Designing a minibinder for a muconolactone isomerase domain-containing protein

The target is a muconolactone isomerase domain-containing protein from Bacteroidota.

Target sequence: MSEEVFDMKTQFMVEMFLPEELEMSFMRMIPAHRAYINELISSGQIISYSISFDRSKGWIIFLADNAADVLDIVQQFPIHQFITIEIHELFIHDGEAYRFPKLNFN

Starting binder: DRVRRRIRRFGRRLRRRLRRRGGSRDRRYYRIARRIEYYIDKIVEKAGENEEKALEFIEILEEALEKWPSSISDYAYILDLAEFTPRMLSR

Predicted starting complex, target first:
């Protein structure tokens, strides 16, 4: 029990760069994309999802075992072909709403 | 015309859903509903300039309303799509 507590899943920040010029091909993916994001939020794999006001960037915090798992999920995004990303493992992420999302459902 | 009527019908469907979720009683839903009315009016106004593109956008909005659950964030994203549509029609 004690060692497994210290080996918990960690958080990863994904910075997502959205297309500057929006095309209908991108717009047509958005309903499916948001639905997939909602599934990931419901399962606890995404703990926050933010889009910048000018819609040029997104920031997603994942709870995952490693960066490869995060990349696999991002590659399944309906909009994945339209974006580029950077993945950063987080040392600290504090916020009242984000501390224990899965405990909030228990 | 038919495209404009379809856009107005979508606006009415969305407003009904927002009212059920707390509309005028919940300030967040109220603000979303007011902003959506503005952008629906803008889309109707611009639909005559490019009916084919306006039809494509309304189809996207209709799919979003069908697929998305009913959290406040889902309606905020529908607002975002509606806000974005007039800019696409103007380009």
């Amino acid at each position: 029990m004690s060692e497994e507590v210290f080996d918990m899943k960690t958080q990863f920040m994904v910075e997502m760069f959205l297309p500057e010029e929006l095309e209908m091909s991108f717009m047509r993916m958005i309903p499916a994309h948001r639905a997939y994001i909602n599934e990931l939020i419901s399962s606890g794999q995404i703990i926050s999802y933010s889009i910048s006001f000018d819609r040029s960037k997104g920031w997603i915090i994942f709870l995952a075992d490693n960066a490869a798992d995060v990349l696999d999920i991002v590659q399944q995004f309906p909009i994945h072909q339209f974006i580029t990303i950077e993945i950063h493992e987080l040392f600290i992420h504090d916020g009242e709403a984000y501390r224990f999302p899965k405990l909030n459902f228990n | 015309d038919r495209v404009r009527r379809r856009i107005r019908r979508f606006g009415r469907r969305l407003r009904r859903r927002l009212r059920r979720r707390g509309g005028s009683r919940d300030r967040r839903y109220y603000r979303i509903a007011r902003r959506i009315e503005y952008y629906i009016d803008k889309i109707v106004e611009k639909a005559g300039e490019n009916e084919e593109k306006a039809l494509e956008f309304i189809e996207i909005l209709e799919e979003a309303l069908e697929k998305w659950p009913s959290s406040i964030s889902d309606y905020a994203y529908i607002l975002d799509l509606a806000e974005f549509t007039p800019r696409m029609l103007s380009r």

All structures and outcomes here are computed, and none has been tested by experiment.

1. How does the starting binder fare with tryptophan in place of Ile60, leucine in place of Glu63 and valine in place of Phe84? Ile60 rests on the target's Met27, Arg28 and Pro31, Glu63 on Pro31, and Phe84 on Leu22 and Met27. Prediction: Affinity falls sharply, with no reliable binding arrangement. Tryptophan may crowd the interface while valine leaves a gap. The starting binder remains the working design.

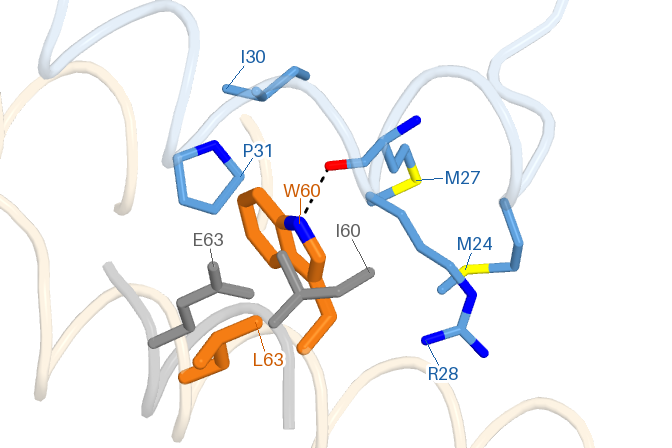
Tryptophan at 60 and leucine at 63 near target Met27, Arg28 and Pro31, with old side chains gray, new ones orange and target residues blue. Only one of the repeated predictions is pictured each time, with dashes for its possible hydrogen bonds; the text counts only contacts that most of the models share.

2. What about tyrosine in place of Asp74, lysine in place of Tyr77 and aspartate in place of Leu81? Asp74 forms a salt bridge with the target's Arg34 and a hydrogen bond with Asn38. Tyr77 lies against Arg34, and Leu81 against Ile30. Prediction: The mutant comes out far behind and cannot be placed with confidence. Trading Arg34's acidic partner for a nearby positive charge, and putting a charge against oily Ile30, could both hurt.

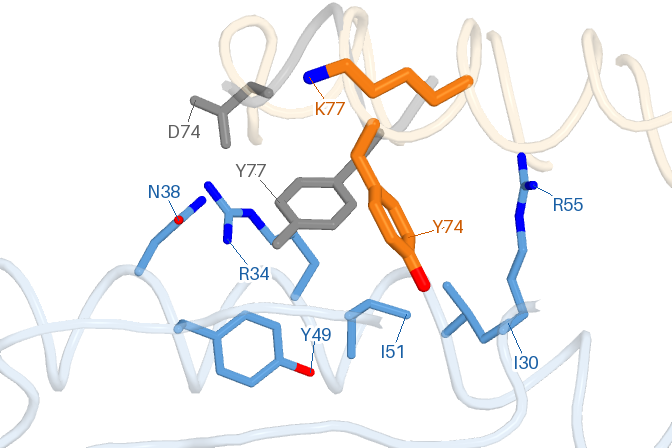
Tyrosine at 74 and lysine at 77, laid onto the earlier pose near target Ile30, Arg34 and Asn38.

3. What follows from tyrosine in place of Ala64, lysine in place of Glu83, aspartate in place of Arg87 and leucine in place of Arg91? Ala64 touches the target's Pro31 and Arg91 pairs with Glu21; the others lack steady contacts. Prediction: Affinity falls steeply, leaving the pose uncertain. Tyrosine may not fit beside Pro31, though the charge changes could also matter.

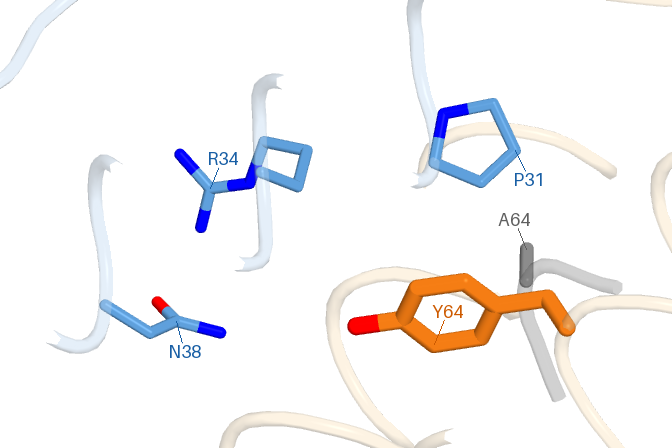
Tyrosine at 64 near target Pro31, Arg34 and Asn38.

4. How do glutamate in place of Asp80 and valine in place of Leu81 compare? Asp80 pairs with the target's Arg55, and Leu81 meets Ile30. Prediction: This pair lands far behind, without a dependable pose. Both preserve chemical character, so reach may matter: glutamate is longer and valine shorter.

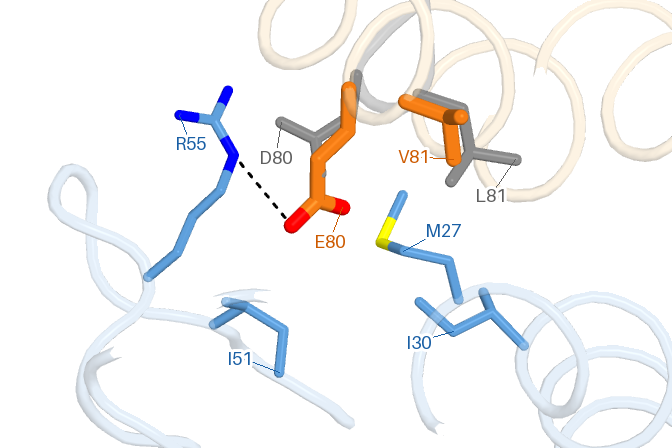
Glutamate at 80 and valine at 81 near target Ile30 and Arg55.

5. What happens with methionine in place of Phe57 and threonine in place of Tyr77? Phe57 covers the target's Met24 and Met27, while Tyr77 leans on Arg34. Prediction: Affinity rises, and this becomes the working design. Met57 keeps the Met24 contact, which the binder's Lys53 joins, and Thr77 only grazes Ile30 and Arg34. Shedding bulky rings may let the helices settle better.

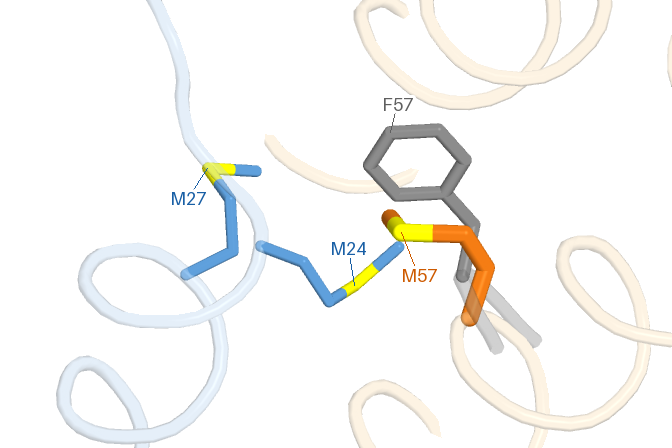
Methionine at 57 near target Met24 and Met27.

6. What comes of tryptophan in place of Met57 and isoleucine in place of Ala64? The old residues touch the target's Met24 and Pro31, respectively. Prediction: Affinity falls heavily, and no convincing complex forms. Both mutations add bulk, so crowding is plausible at either site.

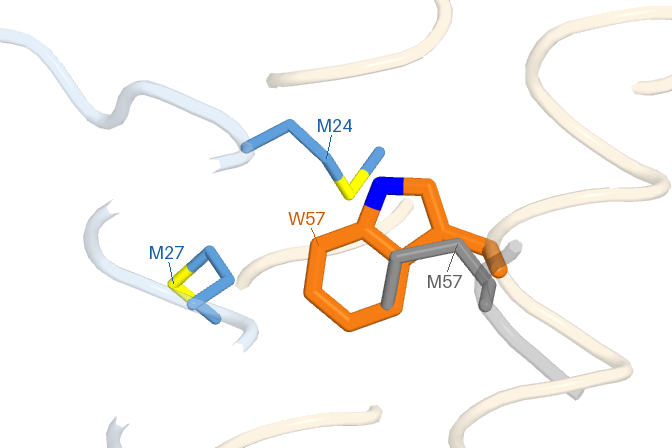
Tryptophan at 57 near target Met24 and Met27.

7. What do leucine in place of Lys67 and phenylalanine in place of Met88 do? Lys67 sits against the target's Pro31, and Met88 against Met24. Prediction: The mutant comes out ahead and is carried forward. Leu67 stays on Pro31, and Phe88 spans Glu23 and Met24, although the binder's Lys53 leaves Met24. Either mutation may cover nonpolar surface better.

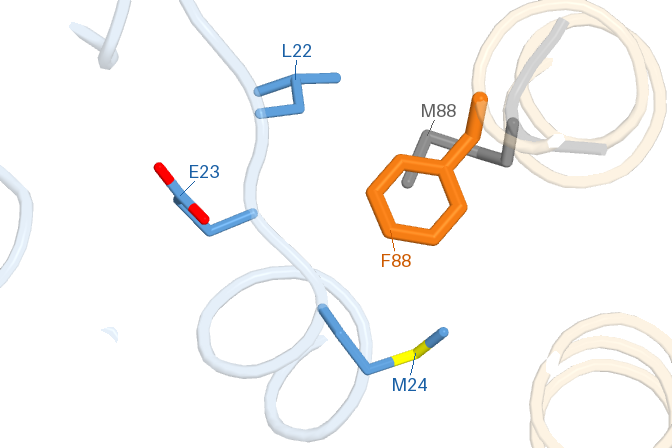
Phenylalanine at 88 near target Leu22, Glu23 and Met24.

8. What about leucine in place of Phe84 and valine in place of Phe88? Phe84 contacts the target's Leu22 and Met27, and Phe88 its Glu23 and Met24. Prediction: Affinity holds about level, so the working design stays. Leu84 keeps those partners and adds Arg55, while Val88 shifts to Leu22. The binder's Lys53 regains Met24, but its Arg87 nears the like-charged Arg55, so gains and losses may cancel.

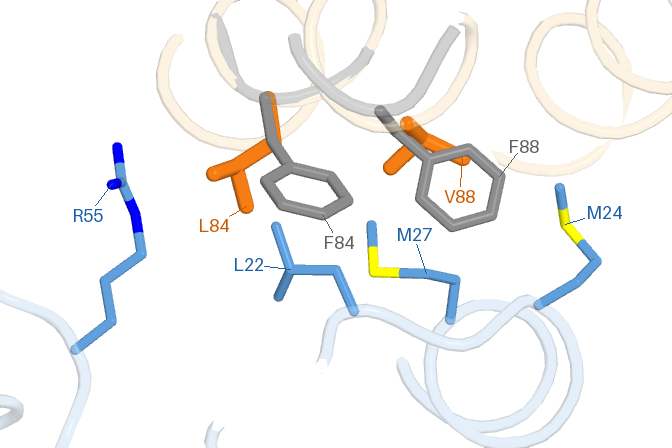
Leucine at 84 and valine at 88 near target Leu22, Met24, Met27 and Arg55, with the old binder laid onto the new pose.

9. How does the binder respond to leucine in place of Met57, glycine in place of Ser73, phenylalanine in place of Tyr75 and methionine in place of Phe84? Met57 now touches the target's Met24 and Met27, and Phe84 its Leu22 and Met27. Ser73 brushes Arg34, and Tyr75 has no steady partner. Prediction: Affinity rises, and all four are kept. Met84 adds Phe26 and Ile30 to its contacts and Phe88 gains Leu22, while the other mutated positions' contacts are unchanged. The binder's Trp68 loses Ile30 and Pro31, including a backbone hydrogen bond. Flexible methionine may fit this hydrophobic patch well enough to compensate, but it is not tested alone.

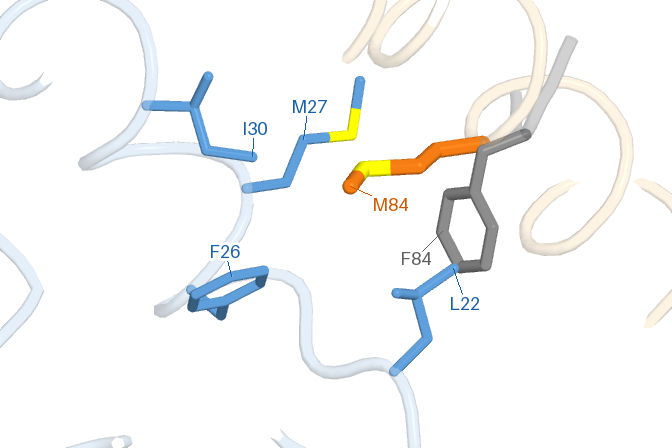
Methionine at 84 among target Leu22, Phe26, Met27 and Ile30.

10. What is the effect of glycine in place of Ala33 and alanine in place of Val44? Both lie in the binder's second helix, without steady target contact. Prediction: The mutant finishes far behind. Neither new residue engages the target, yet the binder's Leu57, Thr77 and Met84 lose Met27, Arg34 and Ile30, respectively, while Trp68 gains Pro31 and Arg34. Glycine tends to weaken helices, so the supporting fold may shift.

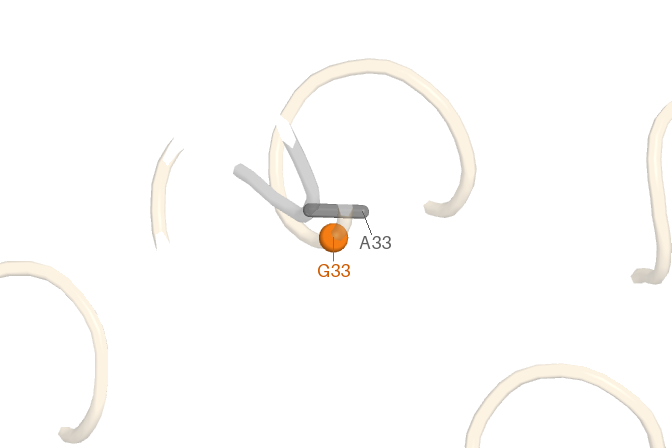
Glycine at 33, with no target residue close enough to draw.

11. What results from methionine in place of Leu57, tryptophan in place of Ile60, phenylalanine in place of Glu63 and glutamate in place of Asp74? Leu57 touches the target's Met24 and Met27; Ile60 its Met27, Arg28 and Pro31; Glu63 its Pro31; and Asp74 its Arg34 and Asn38. Prediction: Affinity falls drastically, and the placement is unreliable. Methionine served at 57 earlier, so suspicion rests on the large rings beside Pro31 or the longer acid.

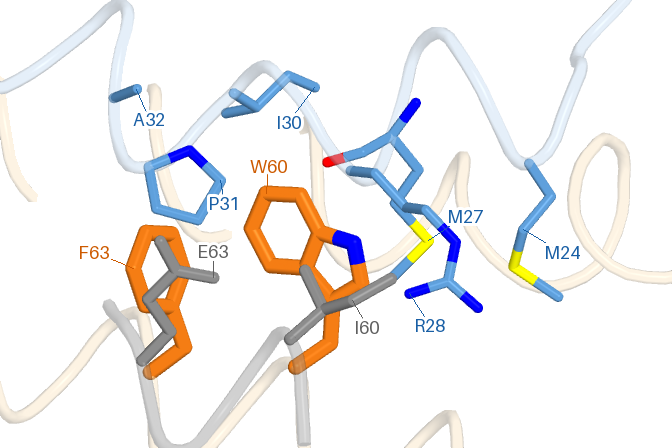
Tryptophan at 60 and phenylalanine at 63, laid onto the earlier pose near target Met27, Arg28 and Pro31.

12. What about valine in place of Ile43, arginine in place of Glu49 and alanine in place of Thr85? Only Thr85 reaches the target, grazing Met27. Prediction: This mutant comes out ahead and becomes the working design. Ala85 also just grazes Met27, and the other two stay clear. The contacts do not explain the gain.

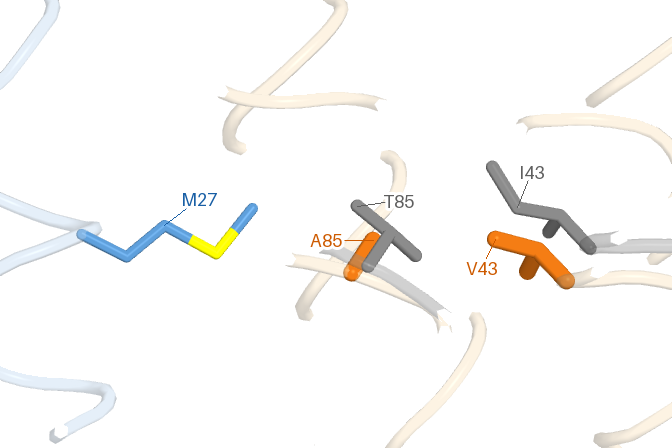
Alanine at 85 and valine at 43, with target Met27.

13. What happens with leucine in place of Glu63, valine in place of Leu81 and asparagine in place of Glu83? Glu63 meets the target's Pro31, Leu81 now spans Met27, Ile30 and Pro31, and Glu83 pairs with Arg55. Prediction: Affinity falls sharply, with no trustworthy pose. Valine may underfill its site and asparagine cannot form the salt bridge; leucine at 63 could contribute too.

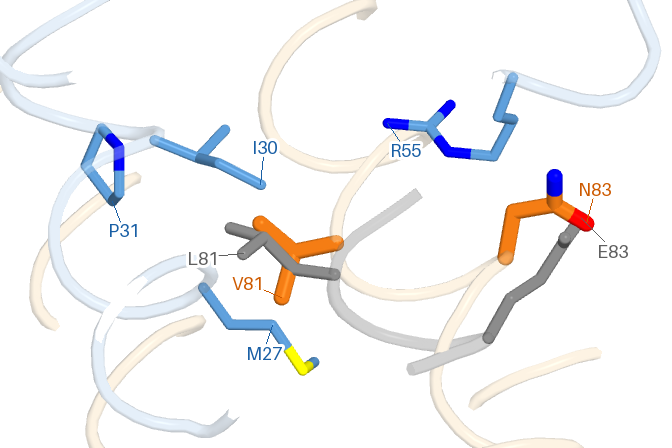
Valine at 81 and asparagine at 83 near target Met27, Ile30, Pro31 and Arg55.

14. How do asparagine in place of Arg19, glutamine in place of Tyr39 and glutamate in place of Arg87 fare? Only Arg87 has a steady partner, the target's Leu22. Prediction: The mutant comes out behind. None of the new residues holds a contact, so losing arginine's long side chain against Leu22 may be the cost.

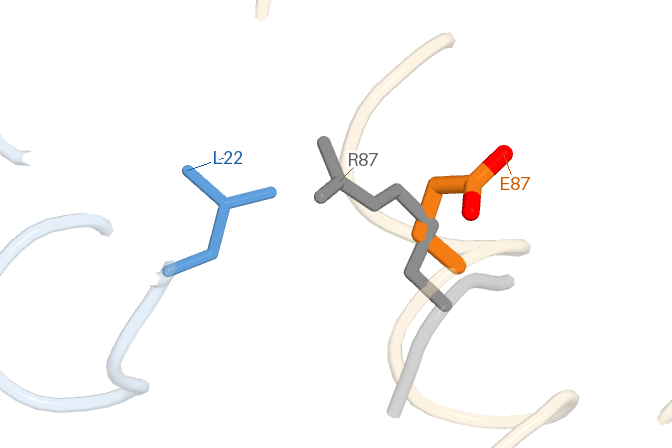
Glutamate at 87 near target Leu22.

15. What follows from tryptophan in place of both Leu57 and Ile60, with isoleucine in place of Ala85? All three border the target's Met27, Ala85 only lightly. Leu57 also touches Met24, and Ile60 reaches Arg28 and Pro31. Prediction: Affinity falls a long way, and no credible pose emerges. The added bulk probably overfills the space around Met27.

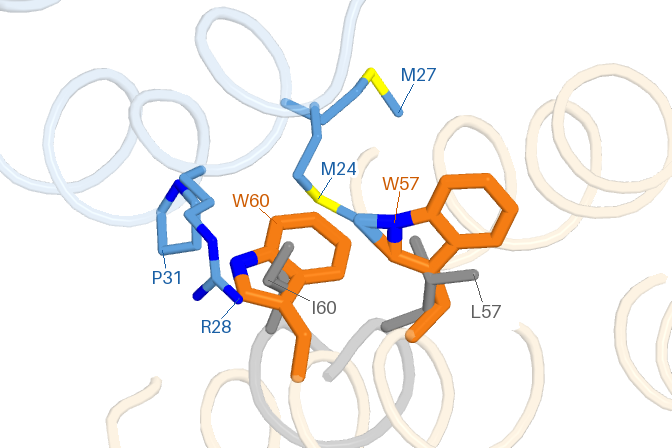
Tryptophans at 57 and 60 near target Met24, Met27, Arg28 and Pro31.

16. What do alanine in place of Val44 and leucine in place of Lys46 do? Neither old residue steadily touches the target. Prediction: Affinity is essentially unchanged, and the working design stays. The new residues also remain outside the interface. Alanine is tolerated at 44 here, which points to glycine at 33 in mutant 10, although the backgrounds differ.

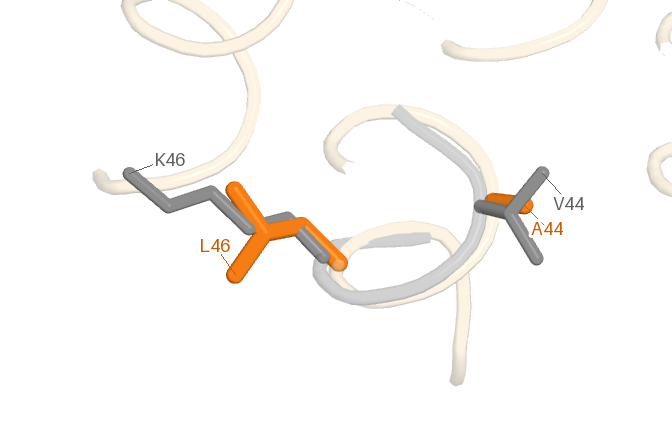
Alanine at 44 and leucine at 46, with no target residue close enough to draw.

The best design is mutant 12, which also carries the mutations of 5, 7 and 9. It comes out far ahead of the starting binder in the prediction, with a confidently modelled interface.

Final binder: DRVRRRIRRFGRRLRRRLRRRGGSRDRRYYRIARRIEYYIDKVVEKAGRNEEKALELIEILEEALELWPSSIGDFATILDLAEMAPRFLSR

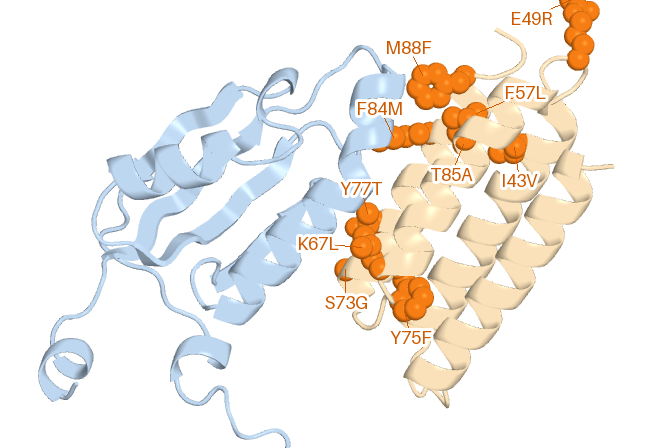
The final complex, target pale blue and binder pale orange, with side chains that differ from the start as orange spheres.

The predictions favor covering the target's Leu22, Met24, Phe26, Met27, Ile30 and Pro31 with mostly medium-sized nonpolar side chains from the binder's third and fourth helices: Leu57, Ile60, Leu67, Leu81 and Met84, with Phe88 at the edge. They favor small residues at binder positions 64, 77 and 85, and a long one, Arg87, against the target's Leu22. Around this patch, binder acids meet target arginines: Glu56 with Arg28, Asp74 with Arg34 (and Asn38), and Asp80 and Glu83 with Arg55.

The predictions disfavor tryptophan at binder positions 57 or 60, bulk at 64, hydrophobic replacements for Glu63, shortening or charging Leu81, altering the acids at 74, 80 or 83, and glycine at 33. Every mutant combines several mutations, so each single-position preference remains an inference.